# Designing a minibinder against a BON domain

The target is a BON domain-containing protein from Bacillota, and the sequence used here may cover just one domain of it. The site combined a helical face, the strands next to it and the surrounding loops.

Target sequence: MALEEDVLKEFWGQVKADPDLAAQAITARFEGRVVYLSGTCATWDQVVRCGHIAGALPGVKGVINDLKTRG

Starting minibinder, 90 residues: SSPEALEKLLEAIEKAARASKNGSPEEKMRAFRDVAREFWAENPDADEFTEEENSYLERVATSILREAGYSEDEVRLLVDFMLYSFKVNR

The two are predicted to dock like this:
Amino acid sequence: MALEEDVLKEFWGQVKADPDLAAQAITARFEGRVVYLSGTCATWDQVVRCGHIAGALPGVKGVINDLKTRG
Amino acid sequence: SSPEALEKLLEAIEKAARASKNGSPEEKMRAFRDVAREFWAENPDADEFTEEENSYLERVATSILREAGYSEDEVRLLVDFMLYSFKVNR
């Protein structure tokens, strides 16, 4: 519970610091040490970047990236 | 993580690569997302992969995708996708 809040806070901090990602419709959850990403991004590079951010966070052992592209 | 779990993961990656070769970019990403989802569902108590295991996964996944005929851009994208799916590095 407290671990989830810290992980998601750090995730959103990094996403909001990137103007290309901050504008995208991204949703994130953290459960069982795995980050679950969903929503849409404009490009595949943005989808991959979000996964990389999540996977690099302390305490995360894996990422299930369900982000999609609009084009 | 166990050697048996890693071996099963690589088999799943190879199967997904063959099945999705002619798919849209979305279908390819979904197939490899599903590989990751099944791995963590089947191995809920597994710890993160070691650096050695991640390097092996990267090399073998790269080889699998190239041999299946994926473009270099596709290989880069999908390998990066798989690395963050199974890796916690800091």
């Amino acid at each position: 519970m407290a671990l989830e809040e810290d992980v998601l806070k750090e995730f959103w901090g990094q996403v909001k610091a990137d103007p290309d990602l901050a504008a995208q419709a991204i949703t994130a959850r953290f459960e069982g040490r795995v980050v679950y990403l969903s929503g849409t991004c404009a490009t595949w590079d943005q989808v991959v970047r979000c996964g990389h951010i999540a996977g690099a966070l302390p305490g995360v052992k894996g990422v299930i990236n369900d982000l999609k592209t609009r084009g | 993580s166990s050697p048996e779990a890693l071996e099963k993961l690589l088999e799943a990656i190879e199967k997904a690569a063959r099945a999705s070769k002619n798919g849209s970019p979305e279908e390819k990403m979904r197939a490899f997302r599903d590989v990751a989802r099944e791995f963590w569902a089947e191995n809920p108590d597994a710890d993160e992969f070691t650096e050695e295991e991640n390097s092996y996964l990267e090399r073998v996944a790269t080889s699998i995708l190239r041999e299946a005929g994926y473009s270099e851009d596709e290989v880069r994208l999908l390998v990066d996708f798989m690395l963050y799916s199974f890796k916690v590095n800091r």

All structures and outcomes below came from a computer model's assessment of the interface, not from measurement. Every substitution was in the binder, and each variant was built on the running best and compared with it.

## The target's helical face

The first variant had threonine in place of Tyr84 and tryptophan in place of Lys87. The tyrosine had covered target Val48, Gly51, His52 and Val63 and hydrogen-bonded to Asn65, while the lysine grazed Gly55 and Lys61. The variant ranked about the same and was not kept. Threonine reached only target Gly51 and His52, and tryptophan skimmed Gly55, suggesting that the tyrosine's broad footprint was dispensable.

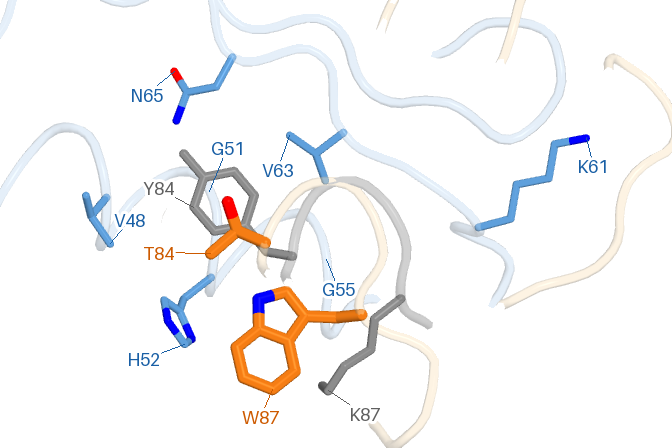
Threonine replacing Tyr84 and tryptophan replacing Lys87 near target Gly51, His52 and Gly55, with old side chains gray, new ones orange and target residues blue. Each close-up shows one of several predicted models, with close polar atoms joined by dashes; the text counts only contacts that most of the models share.

Next came phenylalanine in place of Glu26, which lay against target Trp44 and Lys68, and tryptophan in place of Leu77, which touched target Val48. The pair was predicted to impair binding and was dropped. The model could not place this binder reliably, so no contacts explain the result.

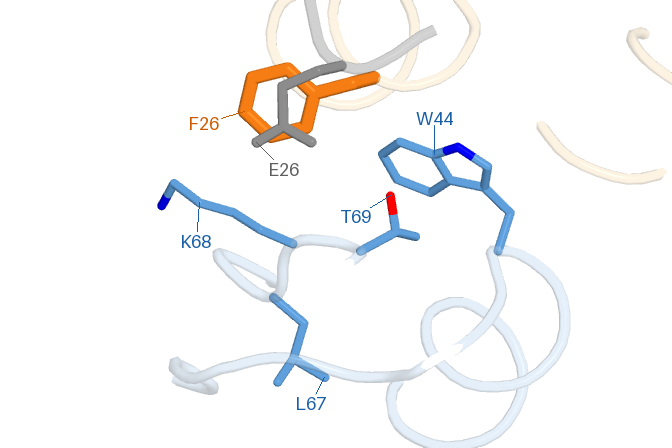
Phenylalanine replacing Glu26, with target Trp44, Lys68 and Thr69.

Another variant put phenylalanine in place of Met29, a neighbor of target Trp44, and proline in place of Lys87, at the fringe of Gly55 and Lys61. It ranked far better and became the running best. Phe29 touched both Trp44 and Val48 of the target, while Pro87 only brushed Lys61. An aromatic ring plausibly suited that hydrophobic patch, though proline may also have helped by stiffening the binder's tail.

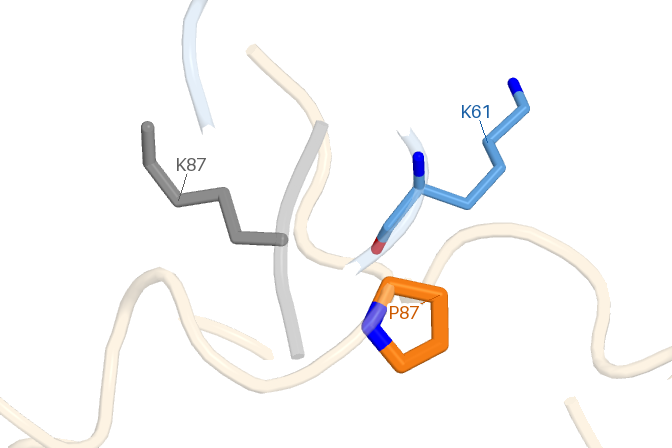
Proline replacing Lys87, with target Lys61.

Lysine in place of Glu26 was then paired with alanine in place of Phe29, changing both residues that together covered target Trp44, Val48 and Lys68. This was a far poorer predicted binder and was discarded. No dependable binding pose emerged. Removing the ring may have left the hydrophobic patch uncovered, but the lysine could share the blame.

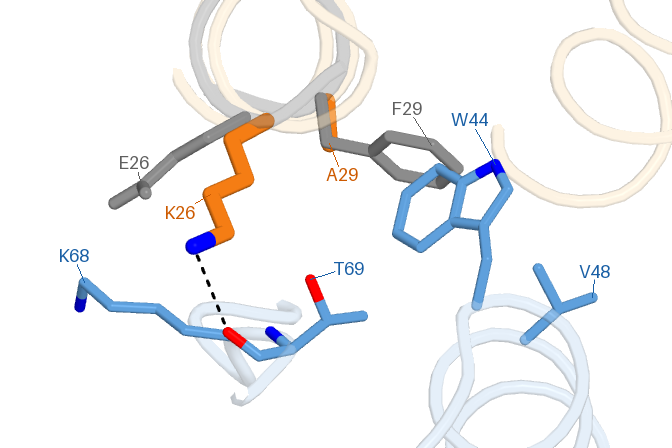
Lysine replacing Glu26 and alanine replacing Phe29, with target Trp44, Val48 and Lys68.

## The strand edge and its neighbors

Glycine in place of Trp40 came with tyrosine in place of Asp80. The tryptophan had rested against target Val34, Lys61 and Gly62, whereas the aspartate hardly reached Val48. The variant ranked far worse and was set aside. Gly40 made no lasting contact, Tyr80 stayed peripheral, and binder Ser85 lost its backbone pairing with target Val63. Glycine probably removed useful surface and may have loosened its helix too.

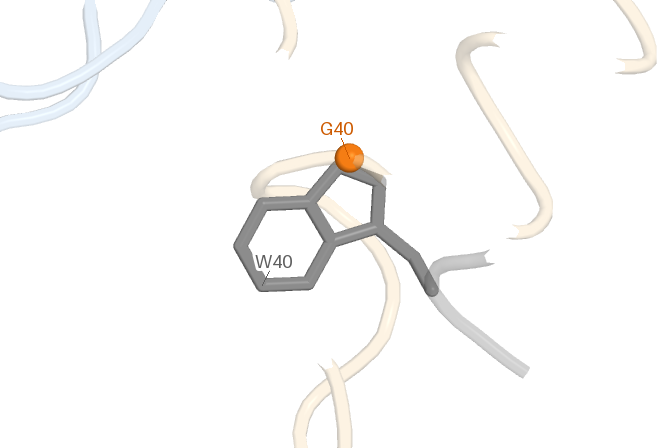
Glycine replacing Trp40, with the old binder laid onto the new pose and no target residue near enough to draw.

The following variant restored methionine in place of Phe29, which spanned target Trp44 and Val48, and put lysine in place of Val88, which skimmed target Lys61. It was predicted to impair binding greatly, so Phe29 stayed. Methionine touched target Trp44 and Val47 but missed Val48, and Lys88 found no steady partner. This again pointed to the ring's value, without isolating it.

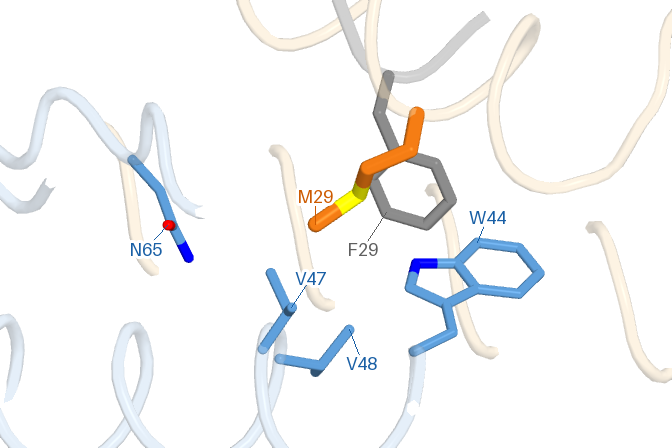
Methionine replacing Phe29, with target Trp44, Val47 and Val48.

Aspartate in place of binder Pro44 was combined with asparagine in place of Tyr84. The proline's backbone had hydrogen-bonded to target Arg33; the tyrosine now lay along target His52, Gly55 and Ala56, its backbone paired with Val63. The result was a far better predicted binder and the new running best. Asn84 hydrogen-bonded to the backbone of target Val48 and nestled against Gly51 and His52, while the backbone of Asp44 bonded to target Lys61. A short amide may suit the spot where the target's glycine leaves its helix backbone accessible, though both substitutions could have contributed.

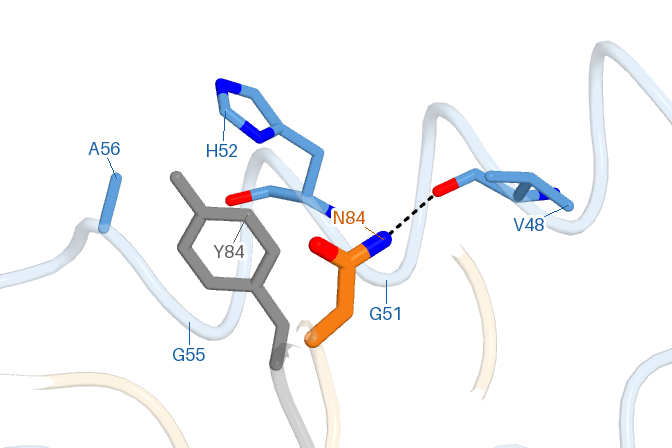
Asparagine replacing Tyr84, with target Val48, Gly51 and His52.

Two side chains were then shortened, with asparagine in place of Arg37 and aspartate in place of binder Glu48. The arginine had leaned on target Ile64, and the glutamate had touched target Lys61 and formed a salt bridge with target Arg33. The variant ranked far worse and was dropped. Its placement was too uncertain to show contacts, leaving lost reach at either position as only a guess.

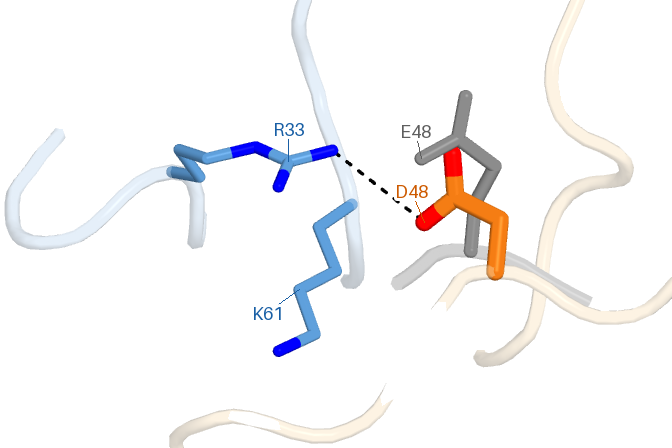
Aspartate replacing binder Glu48, with target Arg33 and Lys61.

## The target's Trp44 and Lys61 flanks

Methionine in place of Pro25, which touched target Trp44, was tried with aspartate in place of Glu74, which had no regular target contact. Predicted binding was essentially unchanged, and neither was kept. Methionine met the same tryptophan and Asp74 stayed out of the interface, so the exchange apparently added little.

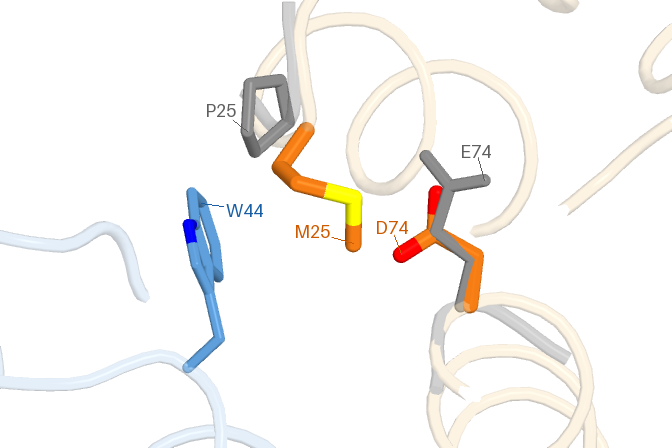
Methionine replacing Pro25 and aspartate replacing Glu74, with target Trp44.

The next variant had aspartate in place of Glu38, which lacked a target partner, and leucine in place of Ala46, whose backbone bonded to target Lys61. It ranked level with the running best, which stood. Asp38 remained unengaged and Leu46 kept the hydrogen bond, as might be expected when the backbone makes the contact.

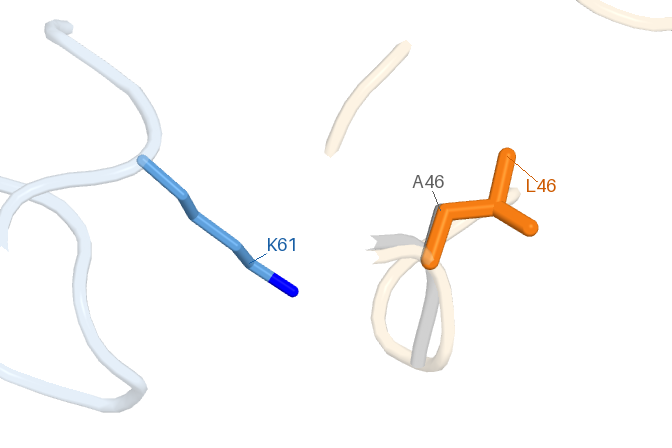
Leucine replacing Ala46, with target Lys61.

A triple variant introduced lysine in place of Glu26, tryptophan in place of Phe81 and glutamine in place of Asn84. On the target, Glu26 had touched Trp44; Phe81 had covered Val47, Val48 and Asn65; and Asn84 had bonded to the Val48 backbone beside Gly51 and His52. This was a much poorer predicted binder and was rejected. Lys26 traded target Trp44 for a hydrogen bond to Thr69, Trp81 extended to Trp44, and Gln84 kept its backbone bond and added one to Asn65 but left His52. Binder Pro25 also came off Trp44. The larger residues may have disturbed a close fit despite the new bonds.

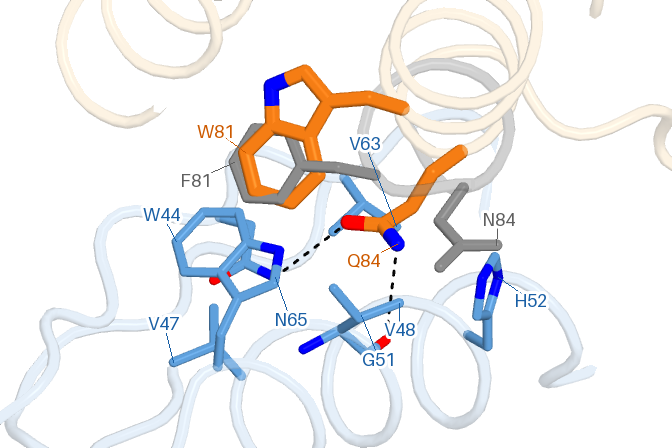
Glutamine replacing Asn84 and tryptophan replacing Phe81, with target Trp44, Val48, His52 and Asn65.

Methionine in place of Pro25 returned, now with arginine in place of Glu26 and isoleucine in place of Met82. Pro25 and Glu26 had both touched target Trp44, while Met82 had no consistent contact. The combination was predicted to improve binding and became the running best. Arg26 lay against target Trp44 and Lys68 and hydrogen-bonded to the Thr69 backbone. Met25 stayed on Trp44, and Ile82 remained outside the interface. Since Met25 had made little difference earlier, arginine was the likeliest contributor, being able to lie along a ring and donate hydrogen bonds at once.

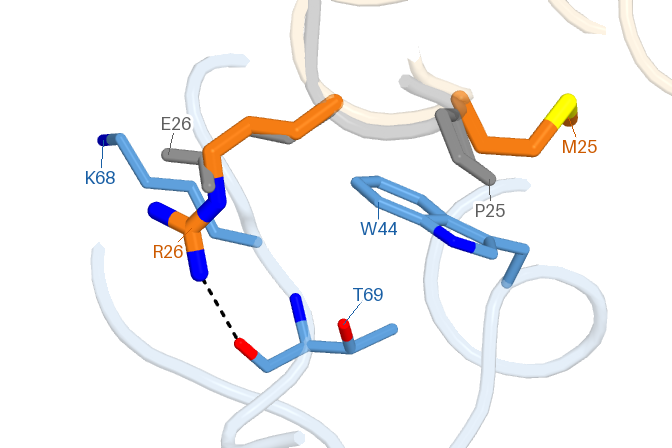
Arginine replacing Glu26 and methionine replacing Pro25, with target Trp44, Lys68 and Thr69.

Lysine in place of Arg26, the residue linking target Trp44, Lys68 and Thr69, was paired with glycine in place of Phe86, which only brushed target Lys61. The variant ranked far worse and was not kept. Lys26 retained only Trp44, and Gly86 hovered near target Lys61, Gly62 and Val63. Positive charge alone may not replace arginine's flat, hydrogen-bonding tip, although glycine could also have loosened the binder's tail.

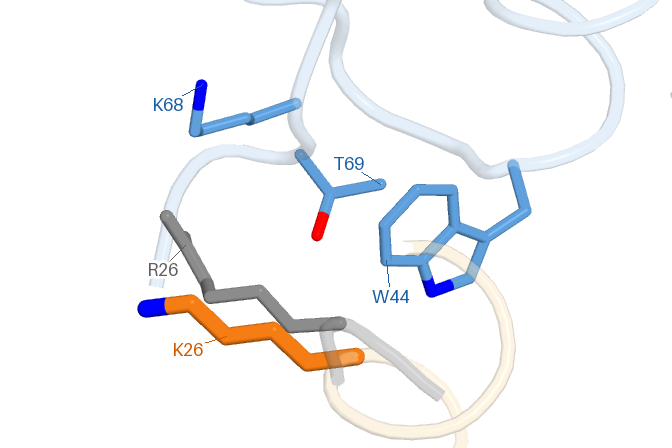
Lysine replacing Arg26, with target Trp44, Lys68 and Thr69.

## The binder's acidic loop and nearby helices

Glycine in place of binder Glu48 and lysine in place of Arg76 altered residues that formed salt bridges to target Arg33 and Asp45, respectively. Predicted binding held steady, and the running best stood. Both bridges vanished, and Gly48 merely grazed target Lys61. Such charge pairs may be worth little when water competes for them.

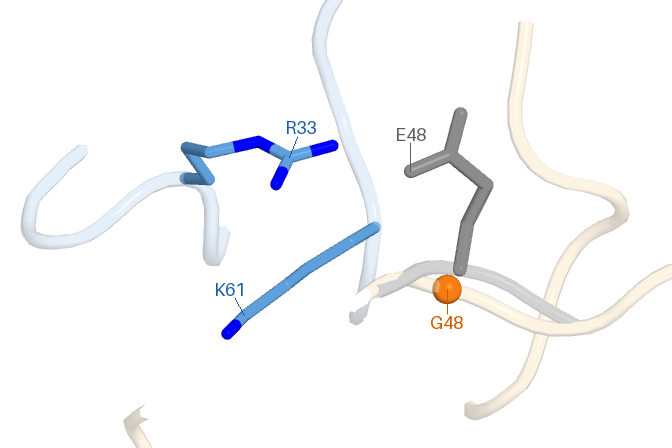
Glycine replacing binder Glu48, with target Arg33 and Lys61.

Glutamine in place of Met25, on target Trp44, came with methionine in place of binder Glu48, beside target Arg33 and Lys61. The variant ranked about the same and was not adopted. Gln25 still touched Trp44, and Met48 kept Lys61 without the salt bridge, so neither position seemed to depend on its previous chemistry.

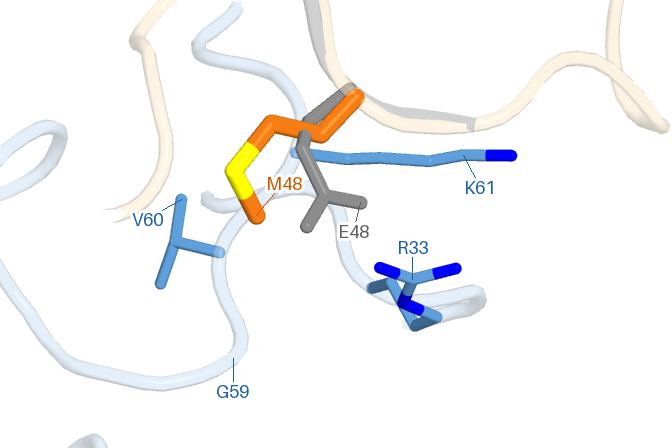
Methionine replacing binder Glu48, with target Arg33 and Lys61.

Leucine in place of Ala46 and glycine in place of binder Glu48 were then combined with lysine in place of Asn89. The first two had contacted target Lys61, with the glutamate also bridging to target Arg33; Asn89 had no steady partner. This was a comparable predicted binder, and nothing was carried forward. Leu46 preserved the backbone bond, Gly48 lost the bridge and Lys89 stayed unengaged, suggesting that the loop worked mainly through its backbone.

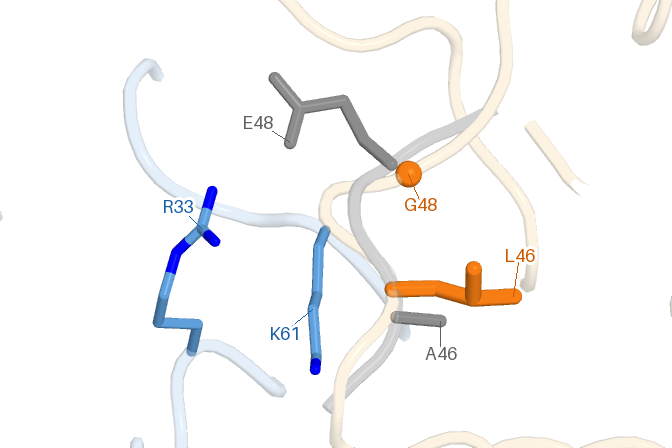
Leucine replacing Ala46 and glycine replacing binder Glu48, with target Arg33 and Lys61.

Another variant had phenylalanine in place of Met25, on target Trp44, and leucine in place of Ala36, which lightly touched target Val63 and Ile64. It was predicted to impair binding sharply and was discarded. Phe25 met Trp44, but Leu36 made no lasting contact. Binder Phe29 left target Val48, and Arg26 left target Lys68 and shifted its bond from Thr69's backbone to its side chain. Added bulk at either position may have displaced the helix.

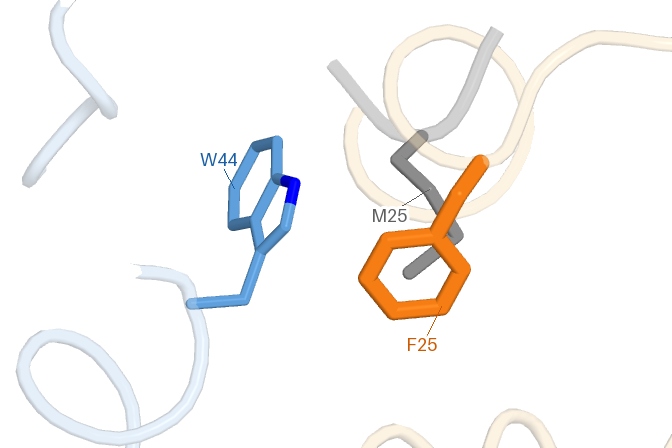
Phenylalanine replacing Met25, with target Trp44.

Proline in place of binder Asp44, whose backbone bonded to target Lys61, was tried with glycine in place of binder Glu48, the partner of target Arg33 and Lys61. The ranking hardly moved, and the running best was retained. Proline kept the backbone bond, while glycine again gave up the bridge. Because Gly48 had been tolerated before, Asp44 looked dispensable, implying that Asn84 drove their earlier joint gain.

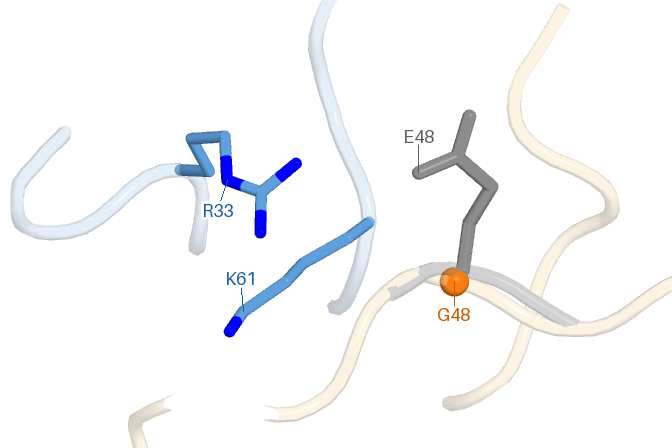
Glycine replacing binder Glu48, with target Arg33 and Lys61.

## The whole interface

The best design overall carried Met25, Arg26, Phe29, Asp44, Ile82, Asn84 and Pro87. It ranked far better than the start, and its interface was predicted with confidence.

Final sequence: SSPEALEKLLEAIEKAARASKNGSMREKFRAFRDVAREFWAENDDADEFTEEENSYLERVATSILREAGYSEDEVRLLVDFILNSFPVNR

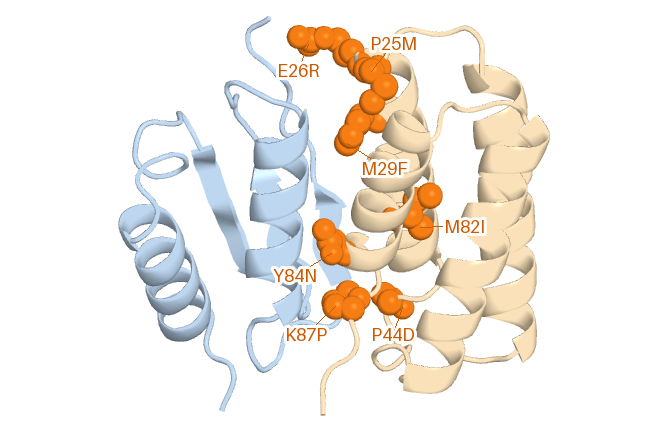
The final complex, with the target pale blue, the binder pale orange and side chains that differ from the start as orange spheres.

## What this target wants from a binder

The predictions favored an aromatic ring at binder position 29, covering target Trp44, Val47 and Val48, and arginine at 26, reaching from Trp44 to the Thr69 backbone. At 84 they favored a short amide bonding to the target's helix backbone beside Gly51. They also supported keeping binder Trp40 against target Lys61 and Gly62, Arg37 on Ile64, Phe81 on Val48 and Asn65, and Ser85 paired with Val63. Substitutions always came in groups, so these individual roles remain inferences.

Side chains mattered less at binder positions 44, 46 and 48, where the loop's backbone bonds to target Lys61 seemed more important than the Glu48 salt bridge. Position 25 accepted proline, methionine or glutamine.

The predictions argued against shrinking binder residues 29, 37 or 40, and against lysine at 26. Added bulk at 25 and 36, at 26 and 77, or at 81 and 84 also appeared in poorer predicted binders. They favored a close fit over simply adding larger side chains.